# Editing a nanobody against a DUF2218 domain-containing protein

Target, a DUF2218 domain-containing protein from Stappiaceae: MLCETATVPTTSASKYLQQLCKHFAHKVSVQWDAEKGEVDFPYGDCRIDATDTGLTFSCKAEDASNLSQMKEVIEDHLKRFAWREDLKFSWTQMA

Starting nanobody, numbered sequentially along the chain: QVQLQESGGGLVQAGDSLRLSCAASGRTVSKYGMGWFRQAPGKEREFVAGILSDGSITHYADFVKGRFTISRDNVKNTVYLQMNSLKPEDTAVYYCAAASNRFLGTRARYYAYWGQGTQVTVSS

In silico complex, binder last:
Amino acid sequence: MLCETATVPTTSASKYLQQLCKHFAHKVSVQWDAEKGEVDFPYGDCRIDATDTGLTFSCKAEDASNLSQMKEVIEDHLKRFAWREDLKFSWTQMA
Amino acid sequence: QVQLQESGGGLVQAGDSLRLSCAASGRTVSKYGMGWFRQAPGKEREFVAGILSDGSITHYADFVKGRFTISRDNVKNTVYLQMNSLKPEDTAVYYCAAASNRFLGTRARYYAYWGQGTQVTVSS
């Protein structure tokens, strides 16, 4: 399993987390509250945490292609929901 | 353990309203997310509405949005589903369910405790 995490600074973290989870719940299995979300993509698992300072994404996938697809989907949707902000993703490969 | 018992179902005409209740016993459900699911004959059980443990967030399936309202009363250990503007396609057995955690989940697998169900039949 490959694992990457990202941080995204924002003061609207809980709002974006809920928008992402609500959107993805239409397509895949999701559970969430105001501070945490868990999304089961076909290509891997994503855990989302929201704090006062930002979002944290923890993504796990079997290979690099699946991980890249998951990251792209997350970035595309978040940037779309956060059209008022210039959000910055800082991805870090984990063990 | 948690036991859930639904009530308030019945036979109604299209356009009518019904209020379903889900009484919980054995343990308070105030720490759990709660949901309503339904199952029509020959179909899989499908999500209708969900509510967080503290009631602060609700979510509805696209087909019921605007017509149904989920609520909870943690003092009475009870969850409700107010169903307005009922349609024949709403005919199903309605199940109350409690999650294994505080989260709102949109799939049956997220729910650990289930009621026996209450029949809602909507005639045209």

All structures, and all gains, losses and neutral effects, are computed rather than measured.

## Design 1: F103->M and R109->K

Both edits fall in the binder's CDR3. F103 lies against the target's Q31, W32, D33 and K36, while R109 forms a hydrogen bond with target S29 and a salt bridge with D40. Introduced together, F103->M and R109->K improve the predicted affinity, and this design becomes the running best.

M103 covers the same patch, K109 keeps the salt bridge but not the hydrogen bond, and binder R102 gains a salt bridge with target E35. Flexible methionine may fit better than a rigid ring, but neither edit can be credited alone.

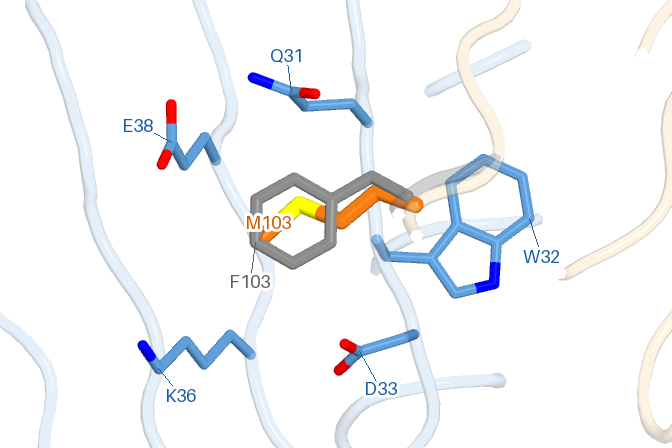
F103->M beside target Q31, W32, D33, K36 and E38, with the old side chain gray, the new one orange and target residues blue. Here and below, any dashes link polar atoms that lie close in one sampled model; the text counts only contacts that most of the models share.

## Design 2: Y32->L

The binder's Y32, in CDR1, makes no lasting contact with the target. Y32->L is instructive because it leaves predicted binding about where it was. Leucine makes no lasting contact either, which probably explains why the ring is dispensable. The running best keeps tyrosine.

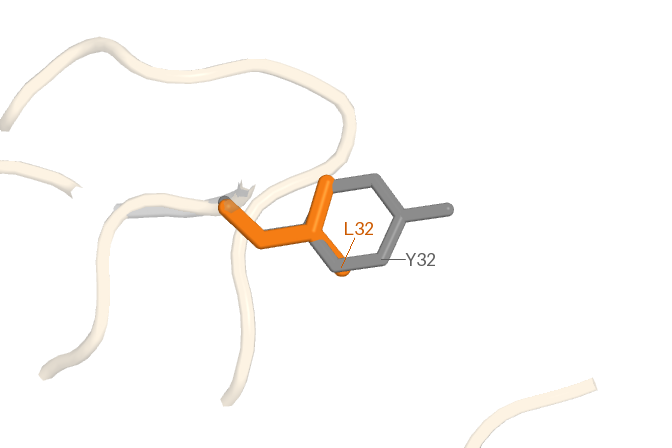
Y32->L, with no target residue near enough to be drawn.

## Design 3: L52->F and K109->D

Binder L52, in CDR2, rests against target D33, and binder K109 pairs with target D40. In this model, L52->F with K109->D appears to leave the nanobody far worse at binding, and both edits are dropped.

The complex has no reliable predicted arrangement. Aspartate would face D40 with a like charge, and phenylalanine may crowd D33. Either could be responsible.

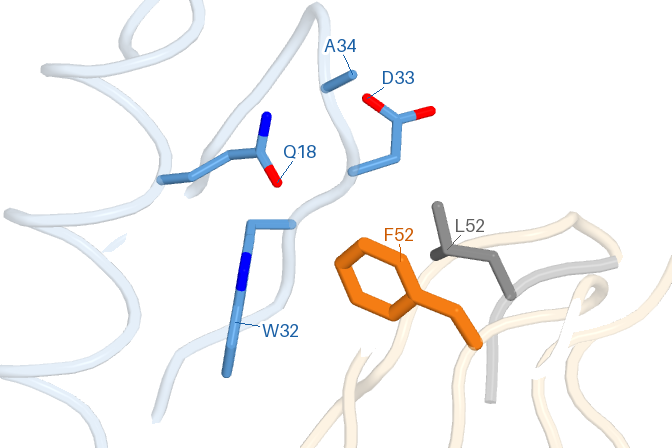
L52->F beside target Q18, W32, D33 and A34.

## Design 4: T58->E

T58 sits in the binder's CDR2 and has no persistent partner on the target. In silico, the T58->E variant's affinity is on par with the running best. Glutamate finds no partner either, so the added charge seems to matter little here. The edit is not kept.

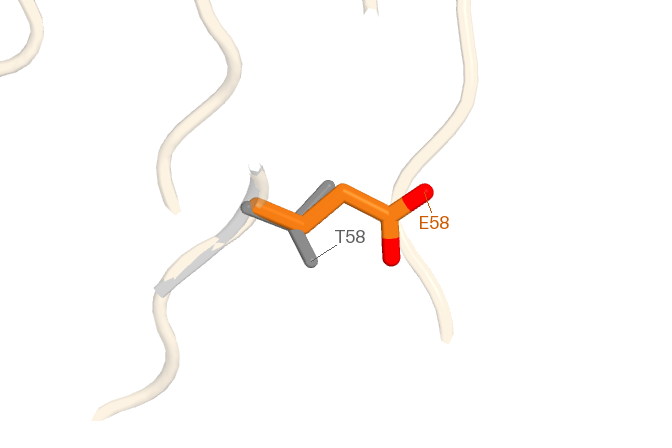
T58->E, with no target residue within drawing range.

## Design 5: I57->L and G105->T

In the running best, I57 of CDR2 leans on target Q18, and G105 of CDR3 grazes target V30 and Q31. Introduced into the binder, I57->L and G105->T severely compromise the predicted affinity and are discarded.

The nanobody cannot be placed with confidence. Glycine allows close approaches and backbone angles that branched threonine may not, although the change of shape at position 57 could also contribute.

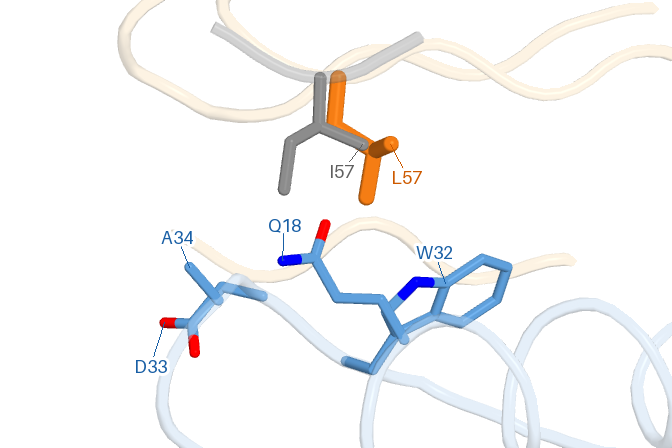
I57->L beside target Q18, W32, D33 and A34.

## Design 6: M103->N

Binder M103 spans target Q31, W32, D33 and K36. M103->N deserves attention because it greatly impairs predicted binding, so methionine stays.

No dependable binding geometry emerges. Although these target residues are mostly polar, their side chains also offer nonpolar carbon surfaces. Methionine and phenylalanine can both cover them, whereas asparagine is probably too short and polar.

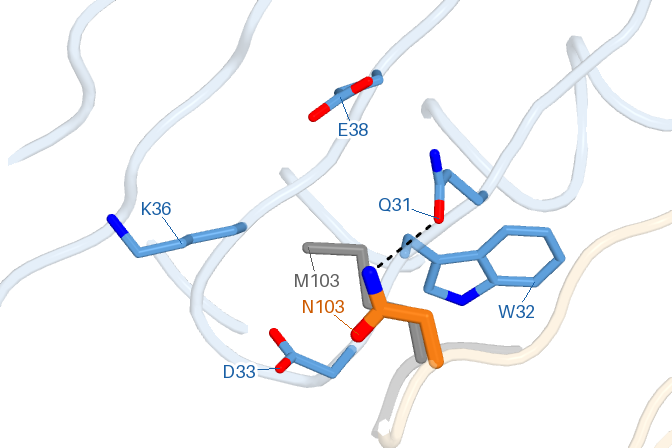
M103->N beside target Q31, W32, D33, K36 and E38.

## Design 7: L104->F

L104, in the binder's CDR3, nestles against target W32, and their backbones share a hydrogen bond. In this model, L104->F appears to make the binder worse at binding, and leucine is retained.

F104 preserves both interactions, but binder N101 loses its hydrogen bond to target Q31. The larger ring may shift the loop, so an edit can keep its own contacts and still cost a neighbor one.

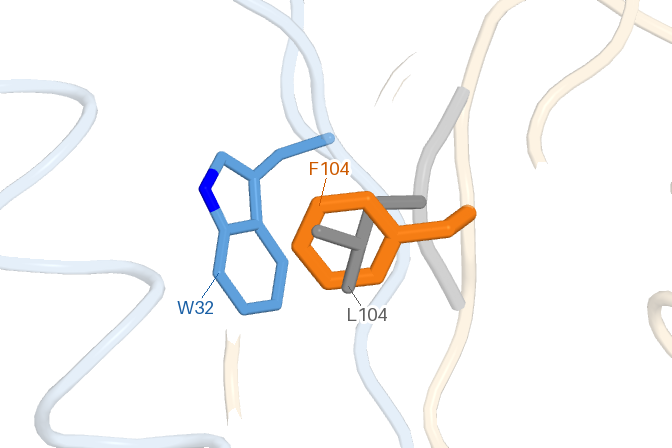
L104->F beside target W32.

## Design 8: Y110->A

The binder's Y110, in CDR3, lies along target S29, V30 and Q31 and hydrogen-bonds to the backbone of S29 and V30. In silico, the Y110->A variant's affinity falls far below that of the running best, which stands.

The variant has no trustworthy docked position. A methyl group can replace neither the broad ring nor its hydroxyl, suggesting that tyrosine helps hold CDR3 against this stretch of the target.

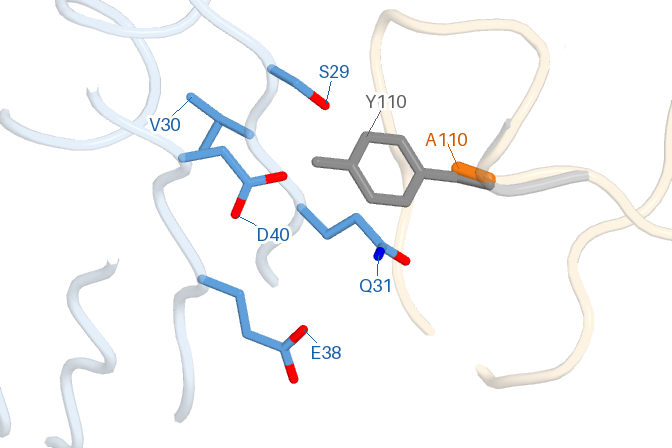
Y110->A beside target S29, V30, Q31, E38 and D40.

## Design 9: R107->S

Binder R107, in CDR3, presses against target S29 without forming a salt bridge. Introduced into the binder, R107->S gives a much improved predicted affinity, and this design becomes the running best.

S107 only brushes S29, so the contacts do not explain the gain. One possibility is that a long, charged side chain costs more to immobilize and strip of water than its contact repays.

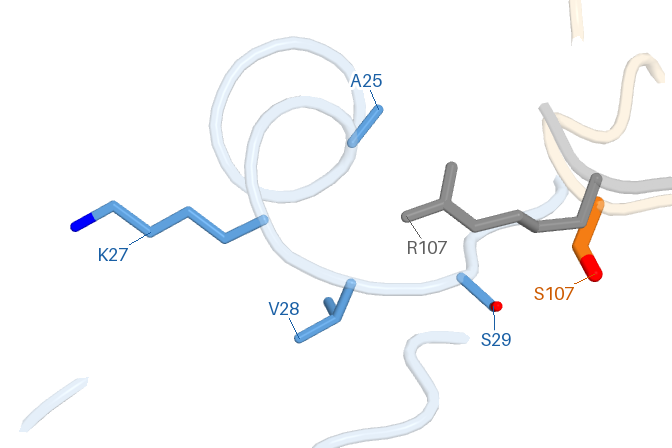
R107->S beside target A25, K27, V28 and S29.

## Design 10: M103->F and K109->R

These edits restore the starting residues where binder M103 covers target Q31, W32, D33 and K36 and binder K109 pairs with D40. The combination is informative because it impairs predicted binding, and it is not adopted.

F103 and R109 keep those partners, but the salt bridge from binder R102 to target E35 disappears. This mirrors Design 1 and supports the methionine and lysine pair without separating its members.

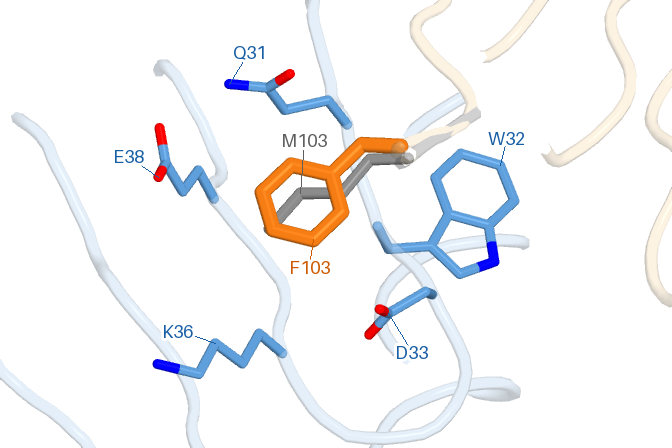
M103->F beside target Q31, W32, D33, K36 and E38.

## Design 11: M103->N and T106->F

Binder M103 lies over target Q31, W32, D33 and K36. Nearby in CDR3, T106 touches target W32 and hydrogen-bonds to the backbone of V30, both through its own backbone and through its side chain. In this model, M103->N with T106->F appears to leave the binder far worse at binding, and neither is kept.

No credible complex is predicted. Phenylalanine lacks threonine's hydroxyl, but M103->N was already very damaging alone, so the effect of T106->F remains unknown.

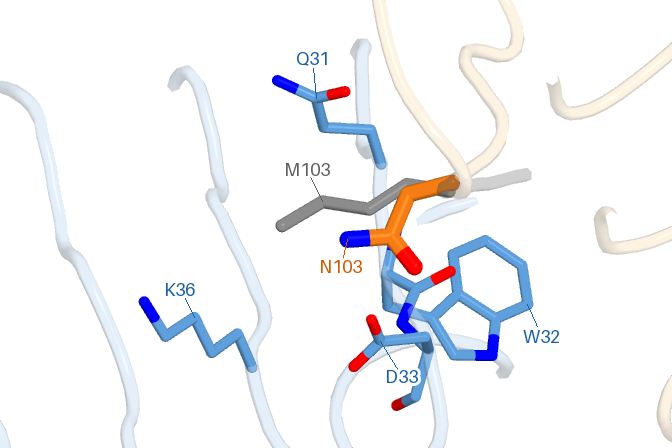
M103->N beside target Q31, W32, D33 and K36, with the variant superimposed on the earlier design's pose.

## Design 12: L52->A

The binder's L52 still rests against target D33. In silico, the L52->A variant's affinity improves over the running best, and the edit is carried forward.

A52 hardly reaches D33, but binder I57 and R102 now settle against that residue. Trimming the side chain seems to make room for its neighbors. This reading is consistent with Design 3, where a bulkier residue was one of the edits.

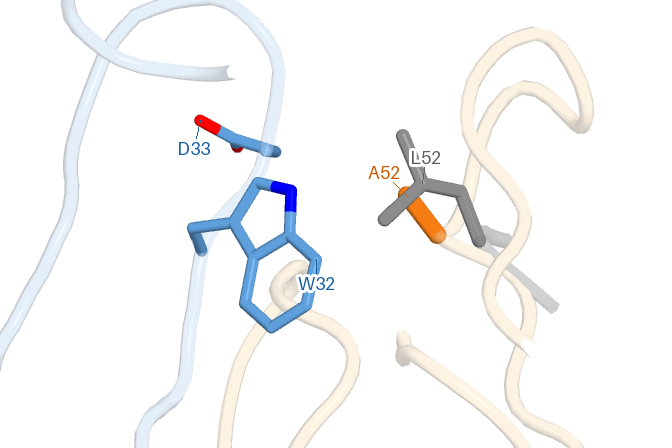
L52->A beside target W32 and D33.

## Design 13: R102->K

Binder R102, in CDR3, lies against target D33 and forms salt bridges with D33 and E35. Introduced into the binder, R102->K roughly conserves the predicted affinity. Lysine reproduces these interactions, suggesting that this acidic loop accepts either long, positive side chain. The running best keeps arginine.

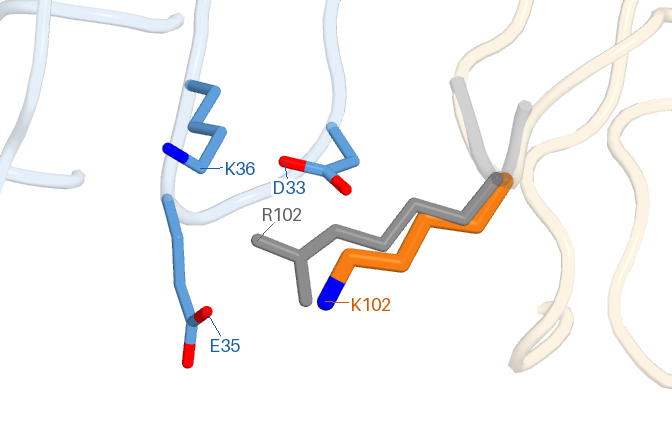
R102->K beside target D33, E35 and K36.

## Design 14: I57->R

Binder I57 now sits against target D33 and A34. I57->R merits a look because it sharply weakens predicted binding, so isoleucine remains.

R57 contacts target Q18 instead and forms a hydrogen bond with it. That bond apparently cannot compensate for losing the compact fit against D33 and A34, and the arginine finds no salt bridge despite the nearby aspartate.

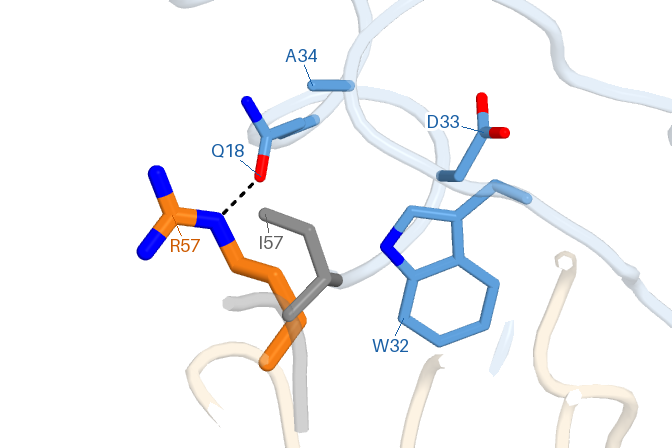
I57->R beside target Q18, W32, D33 and A34.

## Design 15: Y110->S

In the running best, binder Y110 covers target S29, V30 and Q31 and hydrogen-bonds to the S29 backbone. In this model, Y110->S appears to leave the binder worse at binding, and it is set aside.

S110 makes only glancing contact with Q31. Serine retains a hydroxyl but probably lacks the reach to use it, and like alanine it cannot replace the ring's surface.

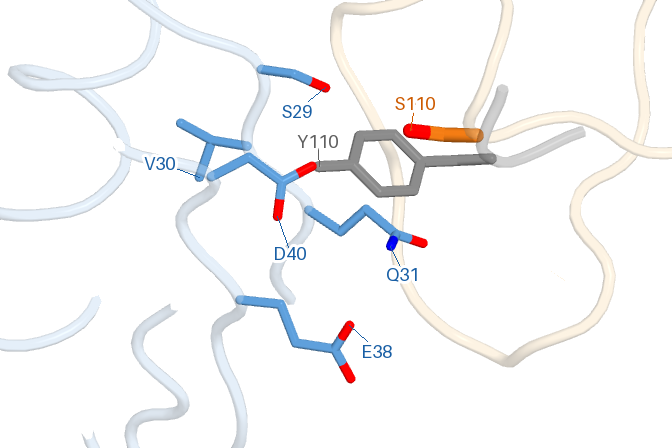
Y110->S beside target S29, V30, Q31, E38 and D40.

## Design 16: S107->P and Y110->D

Binder S107 lightly touches target S29, while Y110 lies along S29, V30 and Q31 and bonds to the S29 backbone. In silico, the affinity of the variant with S107->P and Y110->D declines steeply, and the running best is unchanged.

P107 makes fuller contact with S29, but D110 merely skims Q31. Losing tyrosine is a likely cause, given the other edits at that position, and aspartate may also be repelled by target D40. Proline's share cannot be isolated.

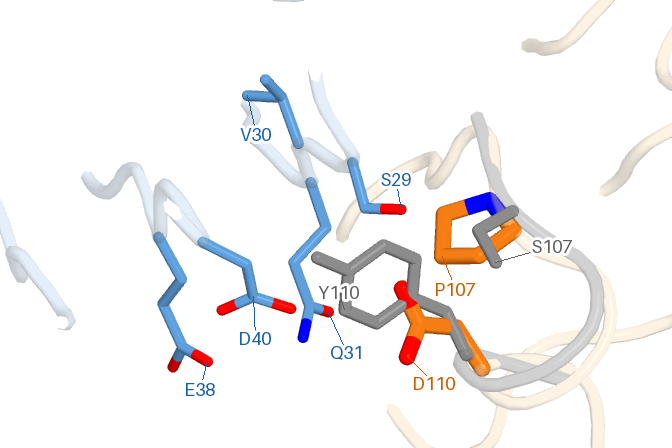
Y110->D, made together with S107->P, beside target S29, V30, Q31, E38 and D40.

## Design 17: M103->F and K109->R

The reversal is repeated, now in a binder carrying A52. M103 still covers target Q31, W32, D33 and K36, and K109 still pairs with D40. Introduced here, M103->F and K109->R strongly compromise the predicted affinity and are again dropped.

Both new residues keep the same partners, and this time the R102 salt bridge to target E35 is not lost. The contacts do not explain the decline, so that bridge is unlikely to be the whole advantage of the methionine and lysine pair.

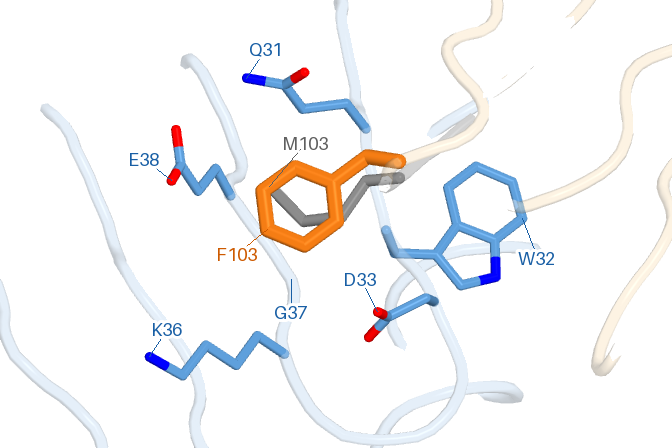
M103->F beside target Q31, W32, D33, K36, G37 and E38.

## Design 18: G105->R

Binder G105 passes close to target V30 and Q31, between L104 and T106, which both bond to the target's backbone. G105->R is worth examining because it drastically impairs predicted binding, and glycine is kept.

The model finds no convincing placement for the nanobody. Together with Design 5, this suggests that a side chain here either obstructs the close approach of the two backbones or distorts the loop.

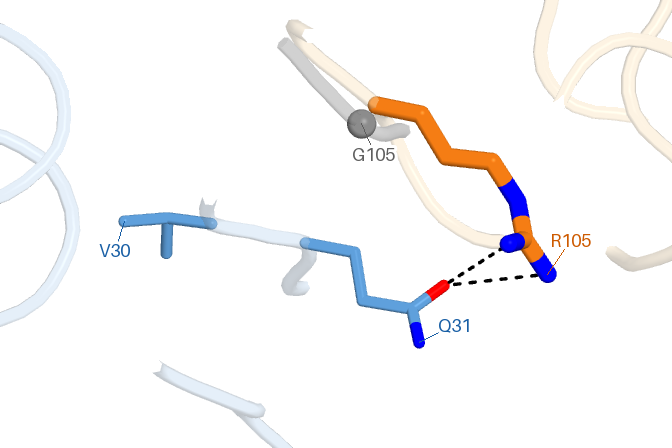
G105->R beside target V30 and Q31.

## What this target wants from a binder

The overall best is Design 12, which carries L52->A, F103->M, R107->S and R109->K. Its modelled interface is confident, and it is predicted to bind far better than the starting nanobody.

Final sequence: QVQLQESGGGLVQAGDSLRLSCAASGRTVSKYGMGWFRQAPGKEREFVAGIASDGSITHYADFVKGRFTISRDNVKNTVYLQMNSLKPEDTAVYYCAAASNRMLGTSAKYYAYWGQGTQVTVSS

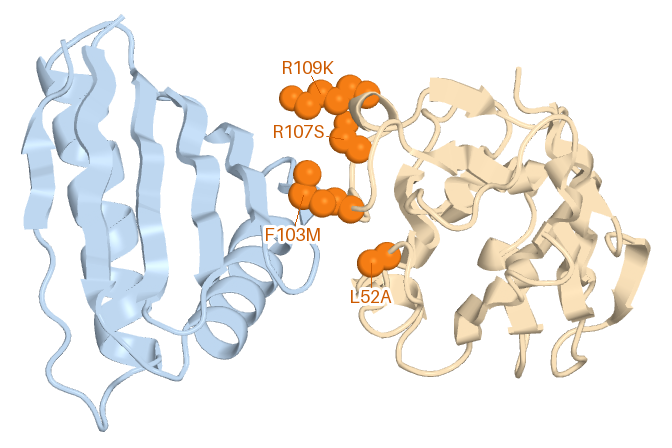
The whole final complex, with the target pale blue, the binder pale orange and side chains that differ from the start as orange spheres.

The predictions favor a CDR3 that lies closely along target S29 to D33. Binder L104 and T106 make backbone hydrogen bonds with target W32 and V30, with glycine preferred between them. Y110 supplies a broad ring and a hydrogen bond, and M103 a flexible nonpolar surface. Positive charges meet the target's acids: arginine or lysine at 102 for D33 and E35, and lysine at 109, favored jointly with M103, for D40.

Around this core, the models favor compact, nonpolar I57 against target D33 and A34, and small residues at 52 and 107. Binder H59 lies against target K22 and W32, while D62 and N101 hydrogen-bond to H26 and Q31, although none of these positions is tested by an edit. The edits at binder positions 32 and 58 make little difference.

The predictions argue against a short polar residue at 103, phenylalanine at 104, arginine at 57, 105 or 107, and any shrinking of Y110. Bulk at 52 and negative charge at 109 also look unfavorable, though they are tested only together.